# Designing a nanobody against ribosomal protein uL23

The target is large ribosomal subunit protein uL23 from Gemmatimonadota.

Target sequence: MSSLYRTIVRPLITERTSAAYQDRGEYTFEVAPDATKLNIKEAVERLFGVKVTGVWTSIARGKARRVGQSIGRRPHTKKAIVKLRDGDTIAIFEG

Starting nanobody: EVQLVESGGGLVQPGGSLRLSCAASGFSFEEGYFIGWVRRAPGKGEELVARIHPIFDVTSYADSVKGRFTISADISKNTAYLQMNSLRVEDTAVYYCARIPPIARRGRITYDYWGQGTLVTVSS

Backbone model:
Amino acid sequence: MSSLYRTIVRPLITERTSAAYQDRGEYTFEVAPDATKLNIKEAVERLFGVKVTGVWTSIARGKARRVGQSIGRRPHTKKAIVKLRDGDTIAIFEG
Amino acid sequence: EVQLVESGGGLVQPGGSLRLSCAASGFSFEEGYFIGWVRRAPGKGEELVARIHPIFDVTSYADSVKGRFTISADISKNTAYLQMNSLRVEDTAVYYCARIPPIARRGRITYDYWGQGTLVTVSS
């Protein structure tokens, strides 16, 4: 299995992320928690044959820490928003 | 050499079902291509009926077949399937399996390899 799919976990295709794509040319993915912006740029470029001009990441949706202590790792999701060179689009979002 | 080989076509009565298969060789479904089913009928041009990204399991369907057709893929067998239920006479066409690159220029999807096609006839 390609290591690129370890970096790019899945495209996030919802009504909200579709609006971001349509209005701003911004493509949203769930990515590996340890992926750097450079890893993400390279993975998107190689997986989809596009040129990435910007990458922004955020940590989203952690389990609420109700226990107040470390009981091990909590599953958070890391999201990336990528912007592409003009004229490039990713077919998986062309729906 | 990339090849796509369709099978499963035939004659079926309205309301019936068929399952089409598309066996791929020369590339792996892990390479990030979509697999699509395109149909052609006399007087009706080409219609992309369904497509799937096998790794991400992202599918889309033409409005004409939503709720009746289901596309799927088995990565280990390098094979895509189209389950066609509640068939109608207007579904009569030659069905082609096609490979779709992951990039779309200005929103345009392209097809870089095609199968030979399998005929589906829906008739009483």

Every structure and binding outcome here is a prediction, with no measurement behind it.

## 1. Glu31Asp and Ala104Val

Numbered sequentially along the nanobody, Glu31 lies in the binding loop CDR1 and Ala104 in CDR3. The starting design has no reliable placement on the target, so their contacts are unknown. Say we engineer Glu31Asp and Ala104Val into the binder: gain, loss, or no real change in binding?

Result: A predicted loss. This variant cannot be placed reliably either, so contacts offer no explanation. The starting design remains the current lead.

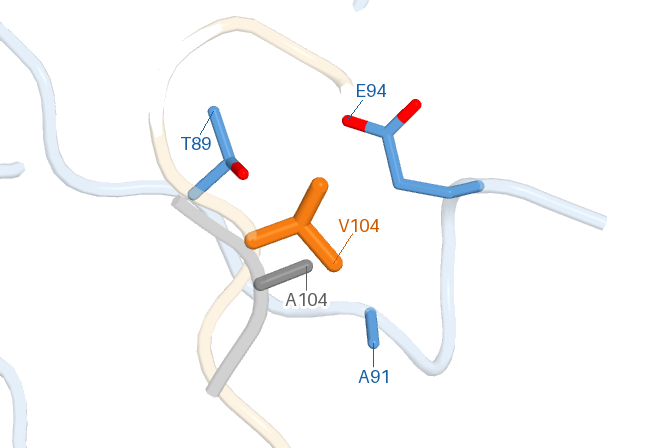
Ala104Val beside target Thr89, Ala91 and Glu94, with the old side chain gray, the new one orange and target residues blue. The close-ups each come from a single predicted structure, whose polar contacts are dashed; the discussion ignores those that don't recur across predictions.

## 2. Ile55Trp

Binder Ile55, in CDR2, likewise has no known partner. What happens to binding when the binder carries Ile55Trp?

Result: Predicted binding improves greatly. The nanobody now takes a well-defined position, with Trp55 against Tyr5 in a target helix. The broad indole probably offers the tyrosine ring more surface than isoleucine can. This design becomes the current lead.

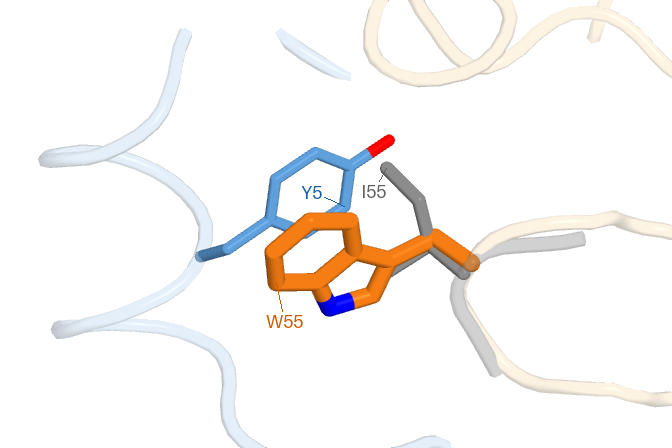
Ile55Trp beside target Tyr5.

## 3. Glu31Asp

In the current lead, Glu31 only grazes target Met1 and Tyr5. If Glu31Asp is made alone, does binding suffer?

Result: No, it is predicted to hold steady. Asp31 keeps the negative charge and a faint contact with target Tyr5, so side-chain length seems to matter little at this edge. The mutation is not kept.

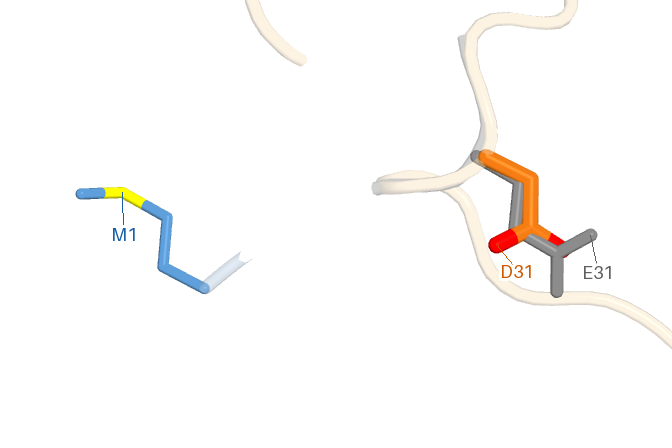
Glu31Asp beside target Met1.

## 4. Glu30Ser

Binder Glu30, in CDR1, hydrogen-bonds through its backbone to target Tyr5. Say we introduce Glu30Ser: gain, loss, or no real change?

Result: A computed loss. Ser30 keeps that bond, but the backbone hydrogen bond between binder Ile103 and target Phe48 disappears. The cost may therefore be indirect, through a shift in how CDR3 sits. Glu30 stays.

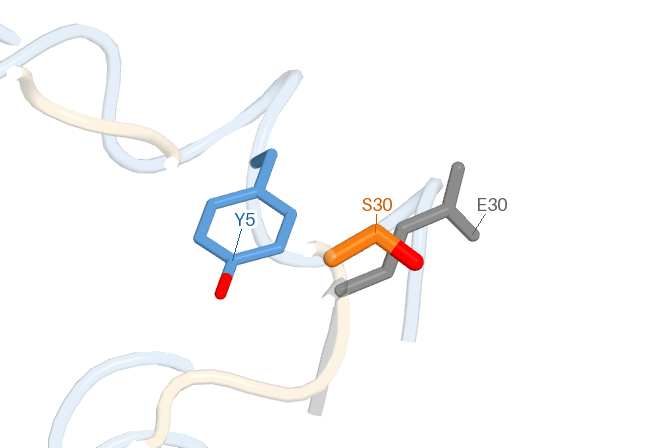
Glu30Ser beside target Tyr5.

## 5. Arg106Thr

Binder Arg106, in CDR3, rests against Gly87 in a target loop, and their backbones share a hydrogen bond. What happens to binding with Arg106Thr?

Result: Modelled binding deteriorates. Thr106 has no lasting contact with the target. Binder Ile103 and Ala104 lose their backbone pairing with target Phe48 and Thr89, respectively, and Ile103 trades target Val50 for Gly49. A new contact between binder Ser60 and target Gly95 does not compensate. Threonine branches close to the backbone and may disfavor the loop shape that aligns these bonds. Arg106 stays.

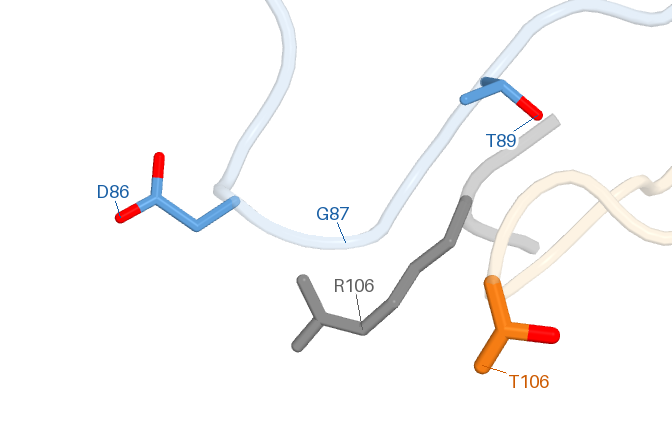
Arg106Thr beside target Asp86, Gly87 and Thr89.

## 6. Arg51Asp and Pro101Glu

Binder Arg51, in CDR2, hydrogen-bonds to the backbone of target Ala91 and Glu94, while Pro101 in CDR3 just brushes target Ala91. If Arg51Asp and Pro101Glu are made, does binding suffer?

Result: Yes, predicted binding suffers badly, and no dependable complex emerges. Aspartate cannot donate arginine's hydrogen bonds and may repel target Glu94, while removing proline may loosen CDR3. Either mutation could be responsible, and neither is kept.

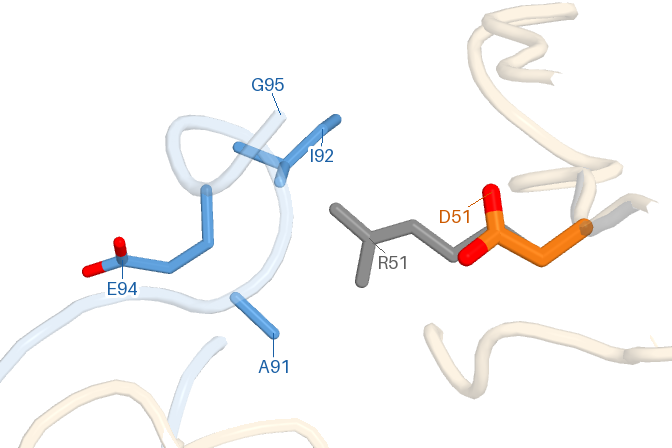
Arg51Asp, with the variant laid onto the earlier design's pose, beside target Ala91, Ile92, Glu94 and Gly95.

## 7. Glu31Asp and Ile103Arg

Binder Glu31 lightly touches target Met1 and Tyr5. Ile103, in CDR3, lies against target Val50 and pairs backbones with target Phe48. Say we combine Glu31Asp and Ile103Arg: gain, loss, or no real change?

Result: A predicted gain. Arg103 preserves the isoleucine's contacts, adds target Gly49 and forms a salt bridge with target Asp88. It also approaches the like-charged target Arg85, although binder Arg105 is no longer close to that residue. Asp31 remains peripheral.

Because Glu31Asp alone is neutral in design 3, Arg103 is the likelier source of the gain: its long stem can pack while its tip reaches an opposite charge. Both mutations enter the current lead.

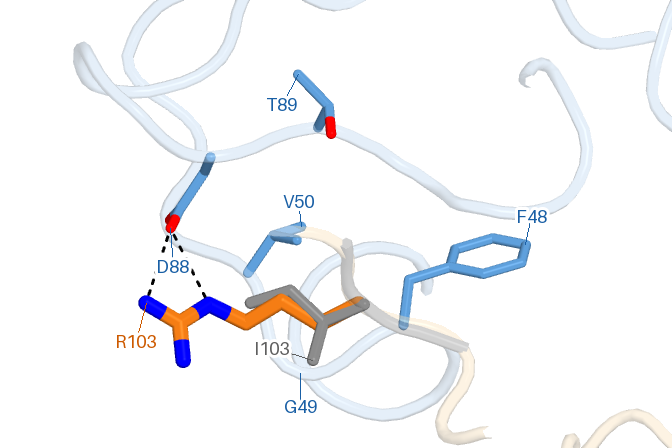
Ile103Arg beside target Phe48, Gly49, Val50, Asp88 and Thr89.

## 8. Val58Ile

Binder Val58, in CDR2, sits against target Ile92. What happens to binding when the binder carries Val58Ile?

Result: Binding is expected to stay level. Ile58 additionally reaches target Pro11 and Ile13, and binder Ile109 meets target Ala91. The extra contacts bring no clear benefit, perhaps because valine already covers enough of this hydrophobic patch. Val58 stays.

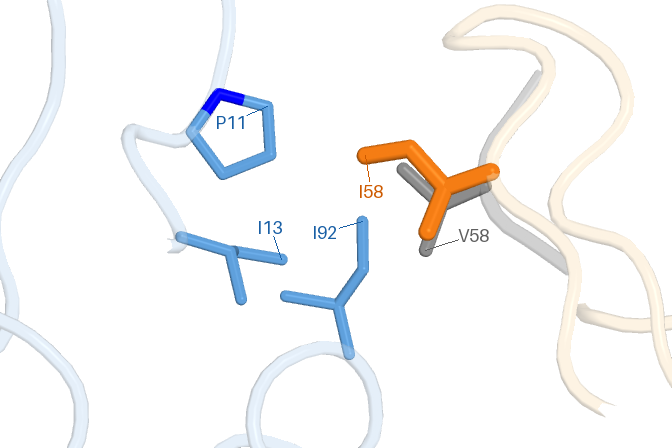
Val58Ile beside target Pro11, Ile13 and Ile92.

## 9. Phe56Ser and Pro102Glu

Binder Phe56, in CDR2, nestles among target Tyr5, Val9, Arg10, Pro11, Phe48 and Ile92. Pro102, in CDR3, touches target Phe48 and pairs backbones with target Ala91. If Phe56Ser and Pro102Glu are made, does binding suffer?

Result: Yes, computed binding falls sharply, and the nanobody's position becomes uncertain. Serine probably leaves a largely hydrophobic pocket empty, while glutamate brings charge to a nonpolar surface. Their effects cannot be separated, and both are discarded.

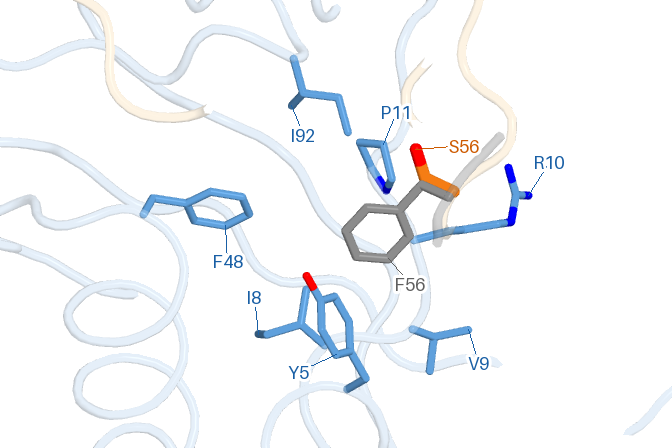
Phe56Ser among target Tyr5, Ile8, Val9, Arg10, Pro11, Phe48 and Ile92.

## 10. Asp31Glu and Trp55Ile

Binder Asp31 skims target Met1 and Tyr5, and binder Trp55 leans on that same tyrosine. Say we restore the starting residues with Asp31Glu and Trp55Ile: gain, loss, or no real change?

Result: A large predicted loss. Both positions keep their partners, so the identity of the contacts does not explain it. Designs 2 and 3, which isolate each exchange, point to position 55. Merely touching target Tyr5 appears to be worth less than covering it with a broad ring. The current lead stands.

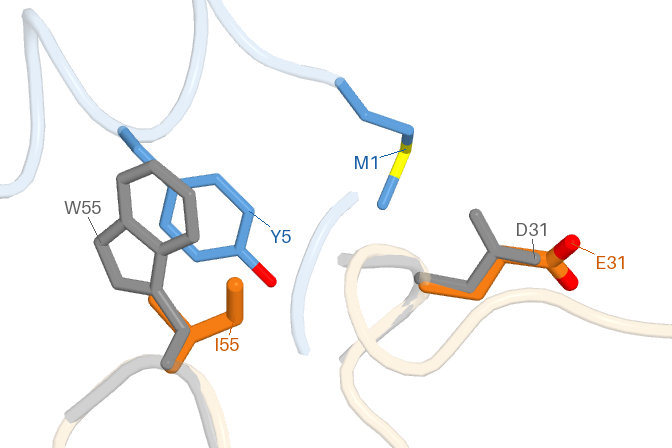
Asp31Glu and Trp55Ile beside target Met1 and Tyr5.

## 11. Trp55Met and Ala104Asn

Binder Trp55 contacts target Tyr5. Binder Ala104 fits against target Thr89 and Ala91, with its backbone hydrogen-bonded to the threonine. What happens to binding with Trp55Met and Ala104Asn?

Result: Predicted binding deteriorates. Met55 still meets target Tyr5. Asn104 keeps the backbone bonds and adds a hydrogen bond to target Glu94, but stops packing against Thr89. Binder Arg103, Arg106 and Gly107 lose their backbone bonds to target Phe48, Gly87 and Thr89, respectively. Asparagine may displace the loop, and losing the indole may also cost something. Neither mutation is kept.

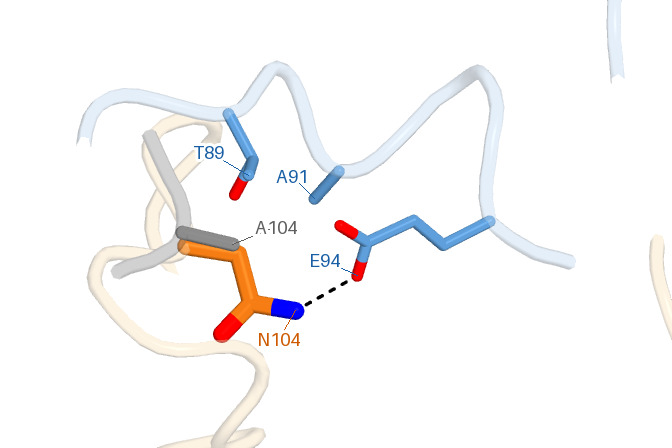
Ala104Asn beside target Thr89, Ala91 and Glu94.

## 12. Phe56Gln and Arg103Phe

Binder Phe56 occupies the pocket bordered by target Tyr5, Pro11, Phe48 and Ile92. Binder Arg103 runs along target Phe48 to Val50 and forms a salt bridge with target Asp88. If Phe56Gln and Arg103Phe are made, does binding suffer?

Result: Yes, modelled binding suffers severely, leaving no trustworthy bound arrangement. Polar glutamine probably suits the pocket poorly, and phenylalanine cannot form a salt bridge. The share due to each is unknown, and the current lead is unchanged.

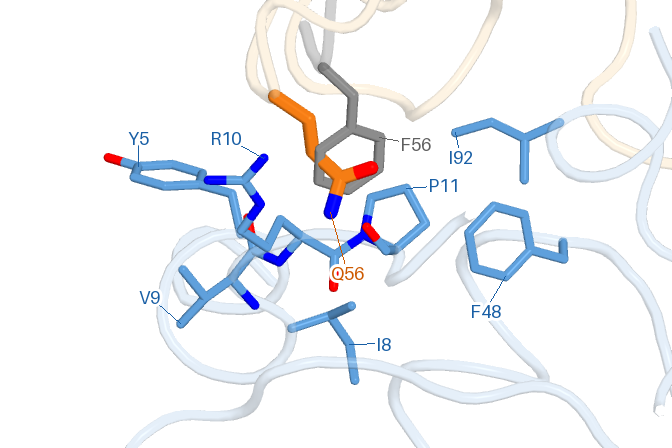
Phe56Gln among target Tyr5, Ile8, Val9, Arg10, Pro11, Phe48 and Ile92.

## 13. Ala104Val

Binder Ala104 lies against target Thr89 and Ala91 and bonds to the former through its backbone. Say we engineer Ala104Val alone: gain, loss, or no real change?

Result: A large computed loss. Val104 keeps its backbone bonds but no longer packs against target Thr89, and binder Arg106 and Gly107 lose their bonds to target Gly87 and Thr89. The same losses accompany Asn104 in design 11, suggesting that a side chain larger than alanine pushes the neighboring backbone away. Ala104 stays.

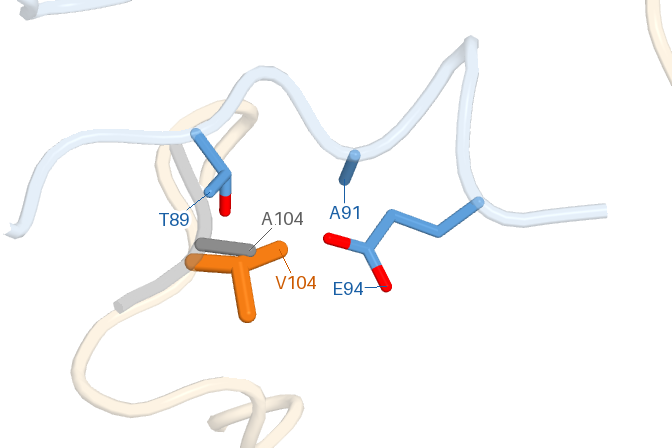
Ala104Val beside target Thr89, Ala91 and Glu94.

## 14. Phe56Thr and Arg105Tyr

Binder Phe56 sits between the target's Val9 to Pro11 strand and its Tyr5, Phe48 and Ile92. Arg105, in CDR3, makes only glancing contact with target Gly87 and Thr89. What happens to binding with Phe56Thr and Arg105Tyr?

Result: Predicted binding deteriorates greatly, and the binder has no convincing placement. Every design with a polar replacement for Phe56 behaves this way, which implicates the missing ring, although each also carries another mutation. Neither change is kept.

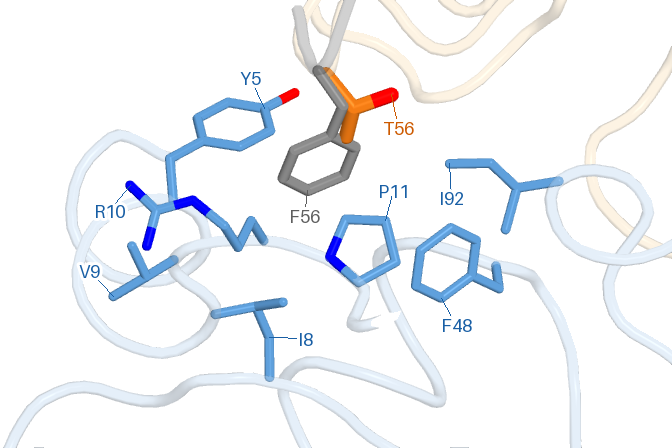
Phe56Thr among target Tyr5, Ile8, Val9, Arg10, Pro11, Phe48 and Ile92.

## 15. Phe34Leu

Binder Phe34, in CDR1, presses against target Ala91 and Ile92. If Phe34Leu is made, does binding suffer?

Result: No, it is actually predicted to improve. Leu34 touches only target Ala91, while binder Ile109 now settles against target Ala91 and Glu94. Removing the rigid ring may give CDR3 room to fit more closely. This design becomes the current lead.

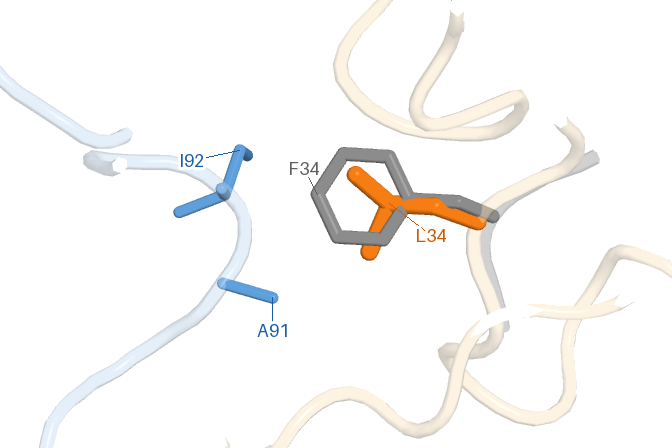
Phe34Leu beside target Ala91 and Ile92.

## 16. Leu34Met

Binder Leu34 rests on target Ala91. Say we introduce Leu34Met: gain, loss, or no real change?

Result: No real change is predicted. Met34 reaches target Ile92 as well as Ala91, and the backbone of binder Gly32 gains a hydrogen bond to target Tyr5. Either nonaromatic hydrophobic residue seems to fit, whether or not it touches Ile92. Leu34 stays.

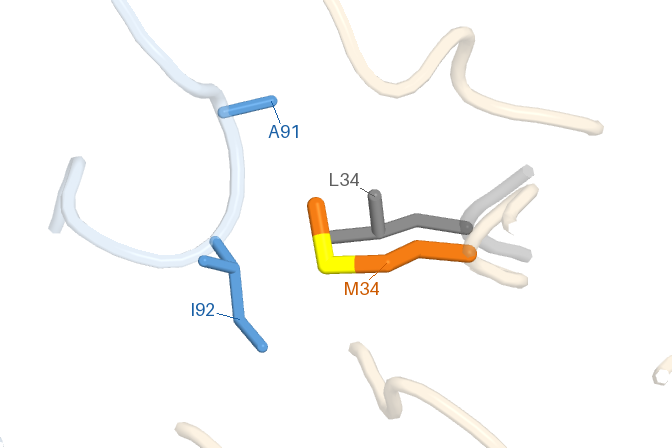
Leu34Met beside target Ala91 and Ile92.

## What this target wants from a binder

The best overall is design 15, carrying Glu31Asp, Phe34Leu, Ile55Trp and Ile103Arg. It has a confidently modelled interface and is predicted to bind far better than the start.

Final sequence: EVQLVESGGGLVQPGGSLRLSCAASGFSFEDGYLIGWVRRAPGKGEELVARIHPWFDVTSYADSVKGRFTISADISKNTAYLQMNSLRVEDTAVYYCARIPPRARRGRITYDYWGQGTLVTVSS

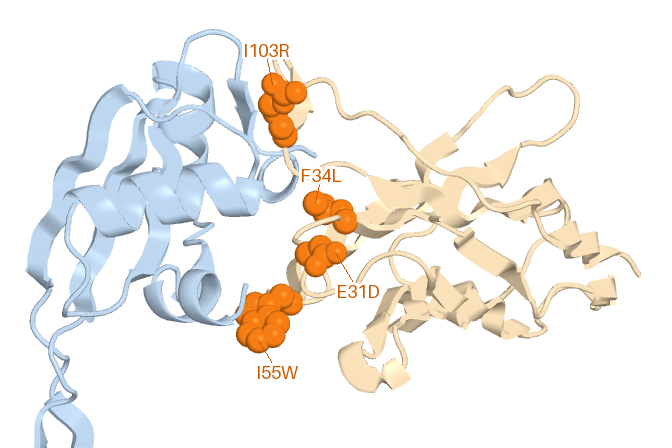
The whole final complex, with the target pale blue, the binder pale orange and side chains that differ from the start as orange spheres.

In CDR2, the predictions favor aromatic side chains: Trp55 against target Tyr5, and Phe56 in the pocket that includes target Pro11, Phe48 and Ile92. Valine and isoleucine serve about equally at binder position 58. The best design also retains His53 against target Ile92 and Arg51 bonded to the backbone of target Glu94.

In CDR3, they favor a loop whose backbone can hydrogen-bond to target Phe48, Gly87, Thr89 and Ala91, with binder Pro102, a small Ala104 and Arg106 in place. Arginine appears preferable to isoleucine at binder position 103, although its salt bridge with target Asp88 is absent from the final model and may not be the whole reason. In CDR1, they favor Glu30 and leucine or methionine at position 34, while position 31 accepts either acidic residue.

The predictions argue against enlarging binder Ala104, shrinking Trp55 or putting threonine at 106. On evidence from paired mutations only, they also discourage polar residues at 56 and acidic ones at 51, 101 and 102. Added contacts alone do not promise better predicted binding, especially when CDR3 gives up backbone hydrogen bonds in exchange.